Redesigning a minibinder against a Planctomycetia peptidyl-prolyl cis-trans isomerase

Target isomerase: MSQMSVLLKTPKSIVLTNLMMLLIAIAGCGDREYAWDPLRIDSDAPTEHSTTKSGLKYKVLRKGSGDFPLDGDKVWTHFKLSLTDGTVIDNSYRMGFASEFKVGDKNHPVGFNEGMKLIAEGGMIELVMSPEIGYGDTSIGAIPGGSTIIYQIELIKIR

Starting binder: DAEELLEKMLDALEDGKAVELVSPDVFFENEDDETVVYSGTMLFLFKLGDNEYLISIVGEYIEKDDGSFEYRIRVYYQELDDD

Computed backbone of the complex, before any changes:
């Protein structure tokens, strides 16, 4: 994967970055903190979570239009991970790179792998994972042990 | 090469070709008492020949205590490969 800071040399690049700067500045007007607010949430997205047999809570924020991923599929996702008190633990959009992994990977929590199979390509889902299906009772990085985790996941591509 | 890829993506976007904005904007405010930081991200899927790329443009707008401001633009790209 490659990353770079780009010195903008063309009018098109300058126009796009100026537009992005304007959108950020407009959002900052009024001195407000902004919660996660995906612009492309379906107007008929559910307001309540559904619960699976494992106890995974979820709601589909945006229905995708492609296939659903299966175990073994390679996917790219963007995500925001937070605690129930609103603390943001991680945000891949800010970091710049989509997370690339295989669905069903043993290194991911059971609830995460279950949740990944509930959304089609191009869709977005919110997962609420108890410690039992998430990260357990032991602290992991910035996640305290015994935490309930809120994942918002956008499924960019399945390969 | 990355600058050239960005140029080709922006040309395709301007021409209305197959460039797709995939993701919501994300706005973040830093809790530093001395500065306020606003950020946002734009995502693009872009095909060039047989290759497909995910391009991320991350912007930060920084307002400092002395009334000055600055902004930073970072461009990331990933090739979406089959393997």
């Amino acid at each position: 994967m490659s990353q770079m800071s780009v010195l903008l040399k063309t009018p098109k690049s300058i126009v796009l970055t100026n537009l992005m700067m304007l959108l950020i500045a407009i959002a900052g007007c009024g001195d407000r903190e902004y919660a996660w607010d995906p612009l492309r949430i379906d107007s008929d997205a559910p307001t309540e979570h559904s619960t699976t047999k494992s106890g995974l809570k979820y709601k589909v924020l945006r229905k995708g239009s492609g296939d659903f991923p299966l175990d073994g599929d390679k996917v790219w996702t963007h995500f925001k991970l937070s605690l129930t008190d609103g603390t943001v633990i991680d945000n891949s959009y800010r970091m710049g790179f989509a997370s690339e992994f295989k669905v069903g990977d043993k290194n991911h929590p059971v609830g995460f792998n279950e949740g990944m199979k509930l959304i089609a390509e191009g869709g977005m889902i919110e997962l609420v994972m108890s410690p039992e299906i998430g990260y357990g009772d032991t602290s992991i990085g910035a996640i305290p042990g015994g935490s309930t985790i809120i994942y918002q996941i956008e499924l960019i591509k399945i390969r | 090469d990355a600058e050239e890829l960005l140029e080709k993506m922006l040309d395709a976007l301007e021409d209305g070709k197959a460039v797709e904005l995939v993701s919501p904007d994300v706005f973040f405010e830093n809790e530093d008492d001395e500065t306020v930081v606003y950020s946002g991200t734009m995502l693009f899927l872009f095909k060039l020949g047989d290759n497909e790329y995910l391009i991320s443009i991350v912007g930060e707008y920084i307002e400092k205590d002395d009334g000055s401001f600055e902004y930073r633009i970072r461009v990331y790209y990933q090739e979406l490969d089959d393997d």

Every structure and binding outcome here is computed, not measured.

1. P24D+D25I+Y77A. On the binder's first strand, P24 and D25 only graze target D37, while Y77, on the fourth, hydrogen-bonds to target S2. This mutant is predicted to bind better than the start and becomes the incumbent. D24 meets target L23, I25 packs against P38, L39 and Y93, and A77 gives up the hydrogen bonds. Trading a charge for a greasy side chain beside that nonpolar patch plausibly helps, though the three substitutions share the credit.

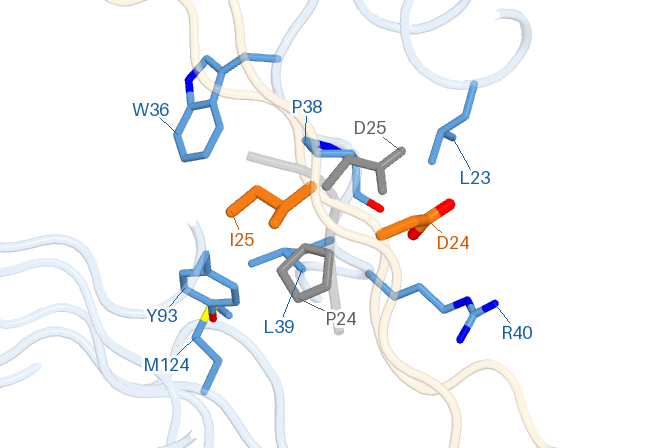
P24D and D25I near target L23, P38, L39 and Y93, with old side chains gray, new ones orange and target residues blue. Throughout, dashed lines are the polar contacts of just the one model drawn; the text counts only contacts that most of the models share.

2. L6I+F27L+Y76K. The binder's helical L6 touches target L8 and L16, F27 lies against K80, N91 and Y93, and Y76 covers M95 through F97. The mutant is expected to bind more weakly than the incumbent. The binder shifts: K76 keeps tyrosine's neighbors, but I6 moves to target V6 and L27 to I26 and A35. Losing the ring beside target Y93 may contribute.

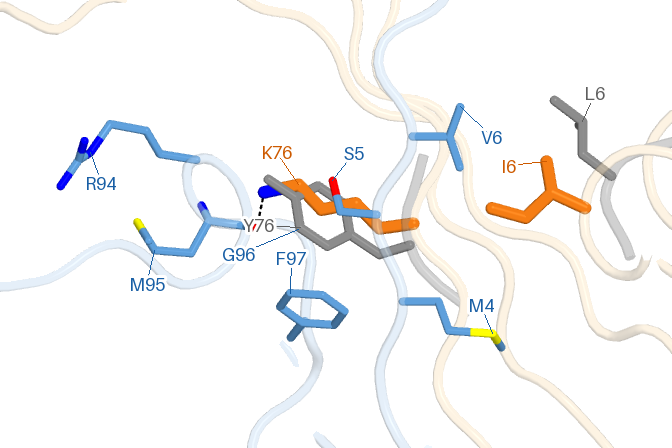
Y76K and L6I with target V6, M95, G96 and F97.

3. E7D+E29Q+Q78M. Binder E7 skims target T10 and K12, E29 forms a salt bridge with R94, and Q78 hydrogen-bonds to the backbone of A98. The model says these substitutions likely diminish binding sharply. It finds no reliable placement, so explanations are tentative, but glutamine lacks the charge for the bridge and methionine cannot replace the amide's hydrogen bond.

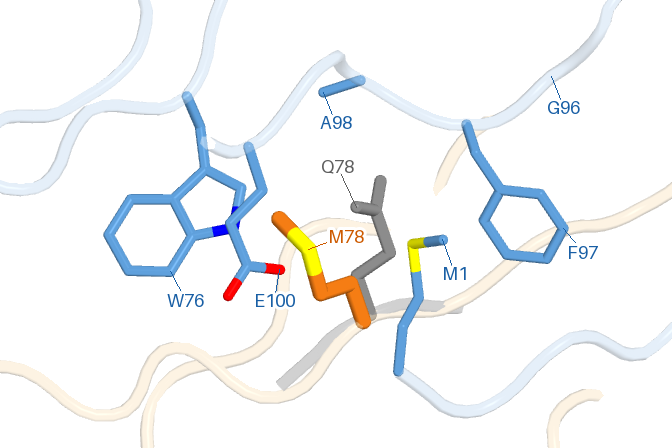
Q78M, laid onto the incumbent's pose, near target F97 and A98.

4. R74M+A77F+E79D. These fourth-strand binder residues make only glancing contact with target S5, S2 and W76, respectively. Grafting the trio onto the incumbent loosens its predicted grip. F77 reaches target M4, M74 stays marginal and D79 has no steady partner. The binder also moves, so the extra bulk may disturb more packing than it adds.

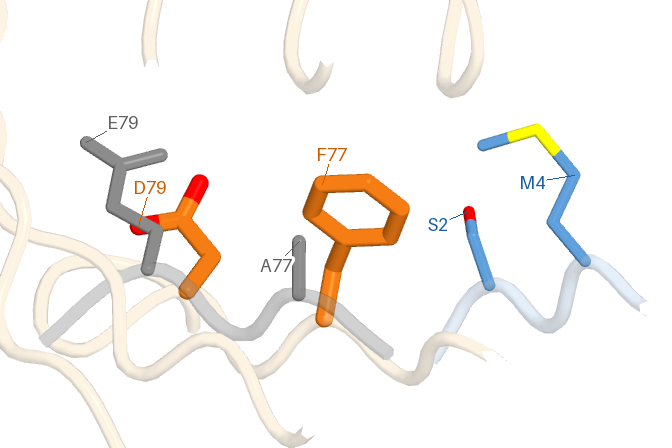
A77F and E79D with target S2 and M4.

5. E7P+F27L+E52Q. Binder E7 is peripheral, F27 rests on target K80, N91 and Y93, and third-strand E52 pairs with K157 and R159. Per the model, the combination probably lowers affinity a great deal. The pose changes, L27 ends up on target A25, and Q52 loses both salt bridges. P7 has no lasting contact, and a mid-helix proline could also distort the binder.

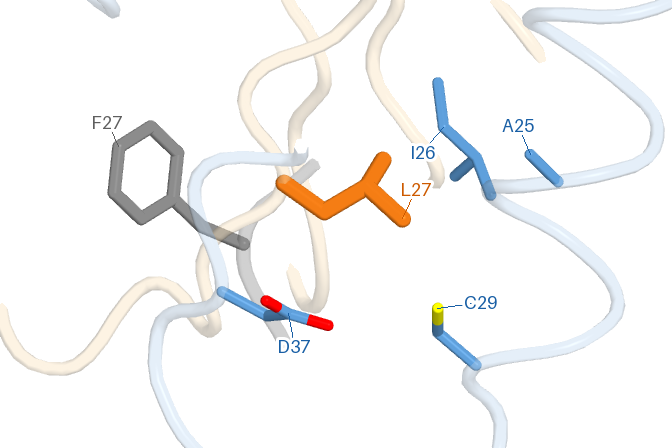
F27L near target A25 and I26, with the old binder laid onto the new pose.

6. F28L+E52D+V75L. Binder F28 packs against target R32 and W36, E52 bridges to K157 and R159, and V75 brushes M4. Relative to the incumbent, this set is likely detrimental to binding. In a shifted pose, D52 keeps both bridges and L75 remains marginal, but L28 loses its partners. Leucine may be a poor stand-in for a flat ring against arginine and tryptophan.

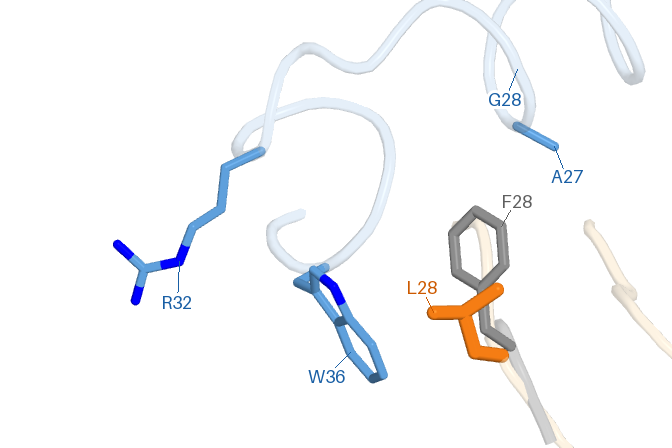
F28L with target R32 and W36.

7. F28Y+N30H+D82H. Binder F28 sits on target R32 and W36, N30 has no regular partner, and D82, in the tail, pairs with R159. Against the incumbent, the mutant's computed binding is weaker. The binder moves, Y28 and H30 both settle on target R94, and H82 loses the salt bridge. Evidently a ring at 28 is not enough to preserve the earlier packing in this combination.

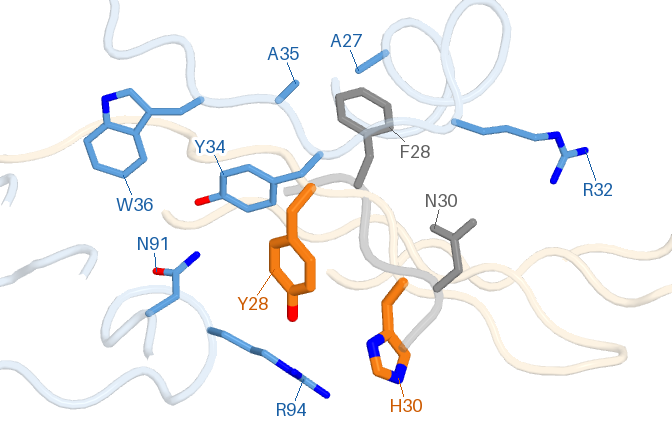
F28Y and N30H with target R32, W36 and R94.

8. D24W+T41G+L43H. Binder D24 touches target L23; on the second strand, T41 hydrogen-bonds to the backbone of Y93, and L43 packs on H78 and I156. The model suggests that binding falls steeply. W24 finds little to hold, G41 loses the hydrogen bond, and H43 swaps target I156 for Y93. Glycine has no hydroxyl to offer and may also weaken the strand.

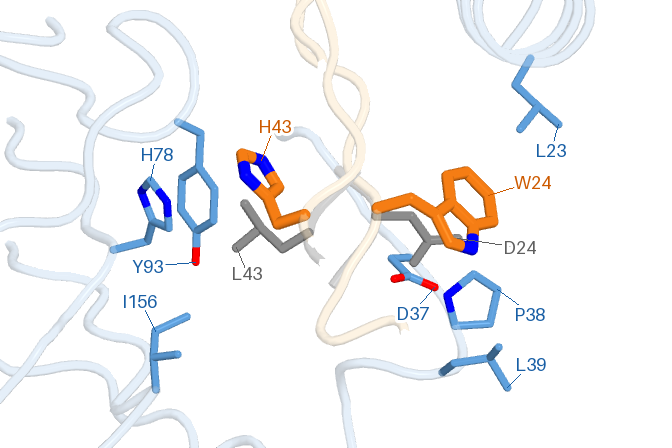
D24W and L43H with target L23, H78, Y93 and I156.

9. E29D+Y38K+E52R. Binder E29 pairs with target R94, Y38 rests on I24, and E52 pairs with K157 and R159. Adding these to the incumbent greatly loosens its modelled grip. No dependable pose emerges. Charge is a reasonable suspect: R52 would face two positive residues, and K38 would bring a charge to a hydrophobic contact.

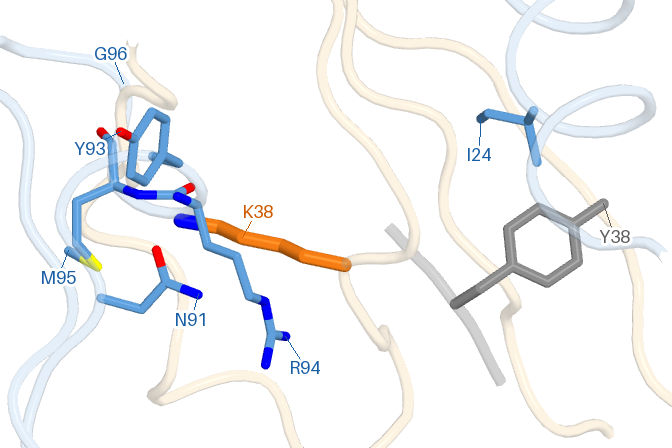
Y38K, laid onto the incumbent's pose, near target I24 and R94.

10. L10A+D11Y+E79H. On the binder's helix, L10 packs against target K12 and D11 forms a salt bridge with it; E79 grazes W76. The predicted affinity drops substantially. The binder shifts, taking A10 and Y11 to target V15, while H79 stays peripheral. Removing both the packing and the charge pairing at target K12 probably lets the helix slip.

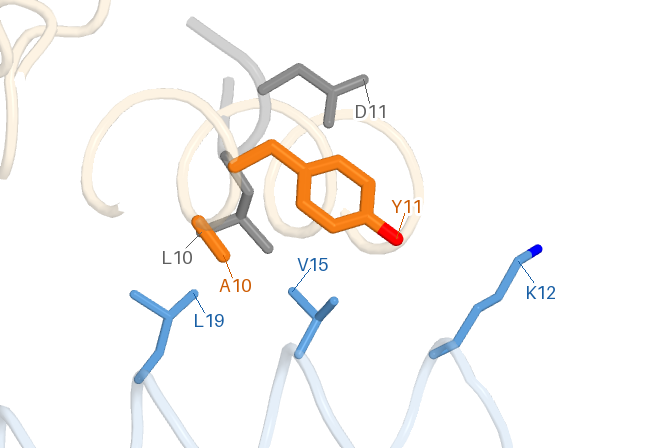
L10A and D11Y with target K12, V15 and L19.

11. S39V+T41S+Y76N. Binder S39 hardly reaches target R94, T41 hydrogen-bonds to the backbone of Y93, and Y76 lies across M95 through F97. The set is likely beneficial for binding in the model, and this mutant becomes the incumbent. V39 packs against target R94, S41 preserves the Y93 bond, and N76 adds one to the backbone of G96 while still touching F97. Strand-friendly valine and an amide matched to exposed backbone could both help; neither is tested alone.

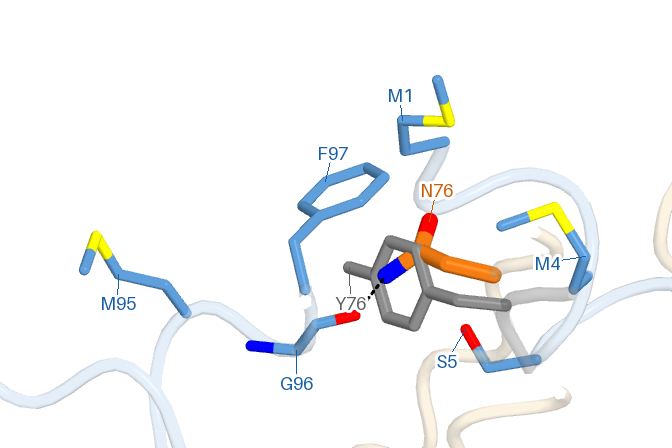
Y76N with target M95, G96 and F97.

12. V22A+E60L+D81E. Binder V22 packs on target I156, E60 pairs with R94, and D81 lightly touches K74, W76 and R159. The mutant is predicted to bind far more weakly than the incumbent. The model cannot place it with confidence. Alanine would shrink a hydrophobic contact and leucine would remove a salt bridge, both likelier costs than lengthening a tail acid.

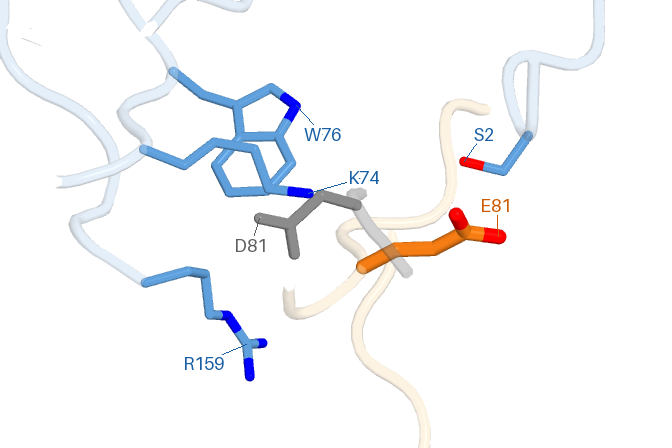
D81E, laid onto the incumbent's pose, near target K74, W76 and R159.

13. D1E+E31L+E52Q. Binder D1 has no stable target contact, whereas E31 pairs with target R94 and E52 with R159. According to the model, these substitutions likely diminish binding. E1 stays unengaged, both bridges disappear and the pose shifts. The simplest reading is that these arginines favor acidic partners.

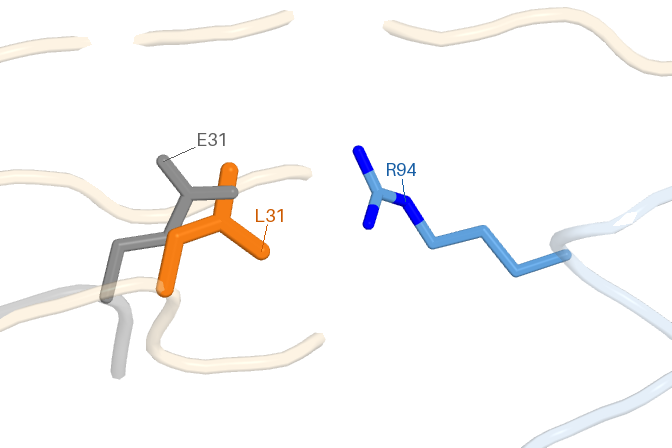
E31L beside target R94.

14. D11L+D24Q+E52W. These binder acids form salt bridges with target K12, R40 and R159, respectively. Putting the substitutions into the incumbent weakens its predicted hold. L11 and W52 find no steady partners, and Q24 only skims target R40. Uncharged side chains apparently offer nothing here to replace the lost attraction.

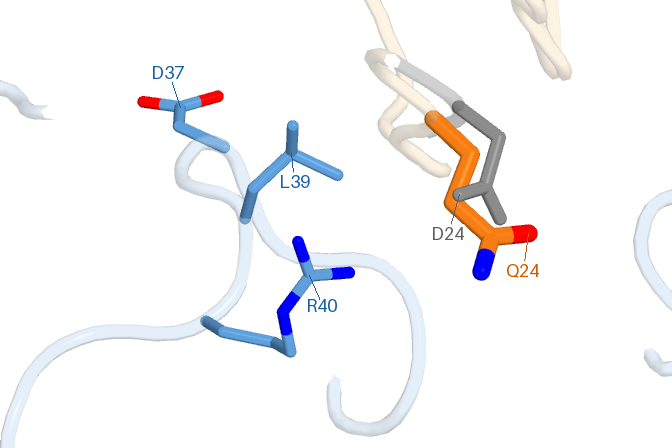
D24Q near target D37, L39 and R40.

15. D24P+V39S+S41T. These restore starting residues where binder D24 pairs with target R40, V39 packs on R94, and S41 bonds to Y93. Per the model, affinity probably falls a long way. The binder moves; P24 contacts target R40 without a salt bridge, S39 nearly loses R94, and T41 keeps the hydrogen bond. At least one of the incumbent's three residues therefore seems to matter, since binder I25, N76 and A77 remain in place.

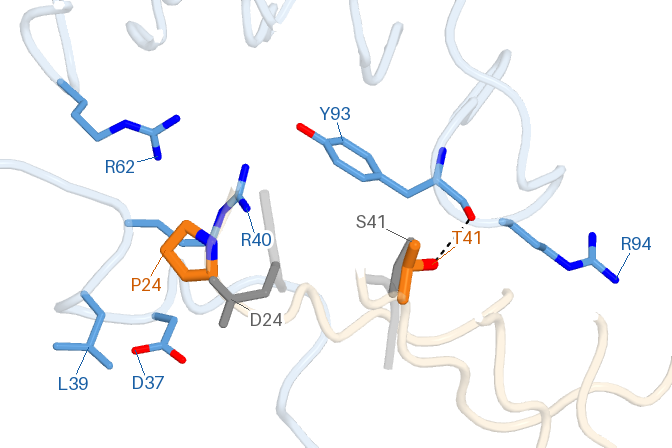
D24P and S41T with target L39, R40 and Y93.

16. M42W+Y71D+Q78W. Binder M42 and Y71 pack against the target's helical M20 and M21, and Q78 touches F97 and bonds to the backbone of A98. Relative to the incumbent, this set is likely very detrimental to binding. No convincing complex is predicted. The tryptophans may be too bulky, and aspartate is a poor match for methionine.

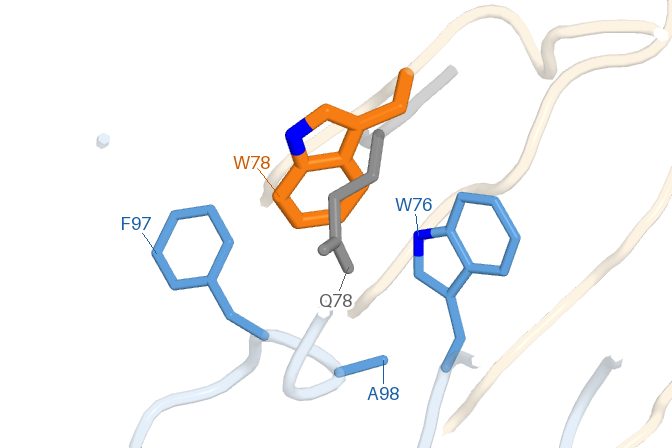
Q78W, laid onto the incumbent's pose, near target W76, F97 and A98.

17. E29Q+V58L+Y71N. Binder E29 hydrogen-bonds to target N91 and pairs with R94, V58 sits loosely near R94 and G96, and Y71 packs on M21. This mutant is expected to bind more weakly than the incumbent. L58 gains packing on target R94 and G96, and N71 still touches M21, but Q29 loses both polar interactions, perhaps outweighing the gain.

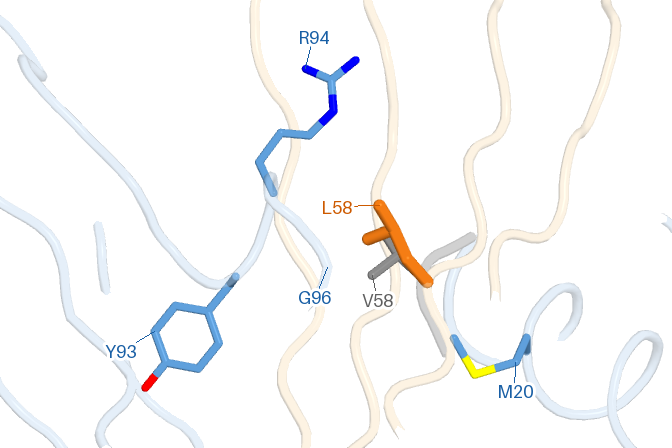
V58L with target M20, Y93, R94 and G96.

The best design is mutant 11, which carries P24D+D25I+S39V+T41S+Y76N+Y77A and is predicted to bind far better than the start, with a confidently modelled interface.

Final binder: DAEELLEKMLDALEDGKAVELVSDIVFFENEDDETVVYVGSMLFLFKLGDNEYLISIVGEYIEKDDGSFEYRIRVNAQELDDD

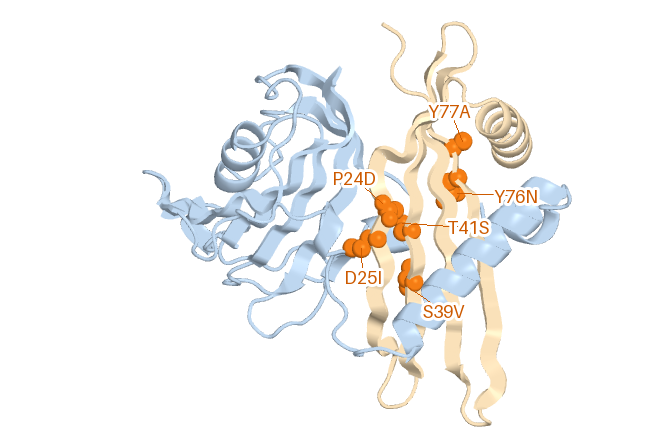
The final complex, with the target pale blue, the binder pale orange and side chains that differ from the start as orange spheres.

Because substitutions always came in groups, the lessons for individual positions are inferences. The predictions favor acids facing the target's basic residues: binder D11 and E14 at K12, D24 at R40, E52 at R159, and E29, E31 and E60 around R94.

They also favor hydrophobic packing: binder I25 on target W36 and Y93, V39 on R94, and V22, L43 and L54 on I156, with rings at 27 and 28 against Y93 and Y34. Binder M42, I57 and Y71 cover the target helix from L16 to M21. Polar side chains suit the exposed target backbone, with binder S41 bonding to Y93, N76 to G96 and Q78 to A98.

The modelled results argue against neutralizing or reversing those acids, shrinking the rings to leucine, putting proline in the helix or glycine at 41, and adding tryptophan where a smaller residue already fits.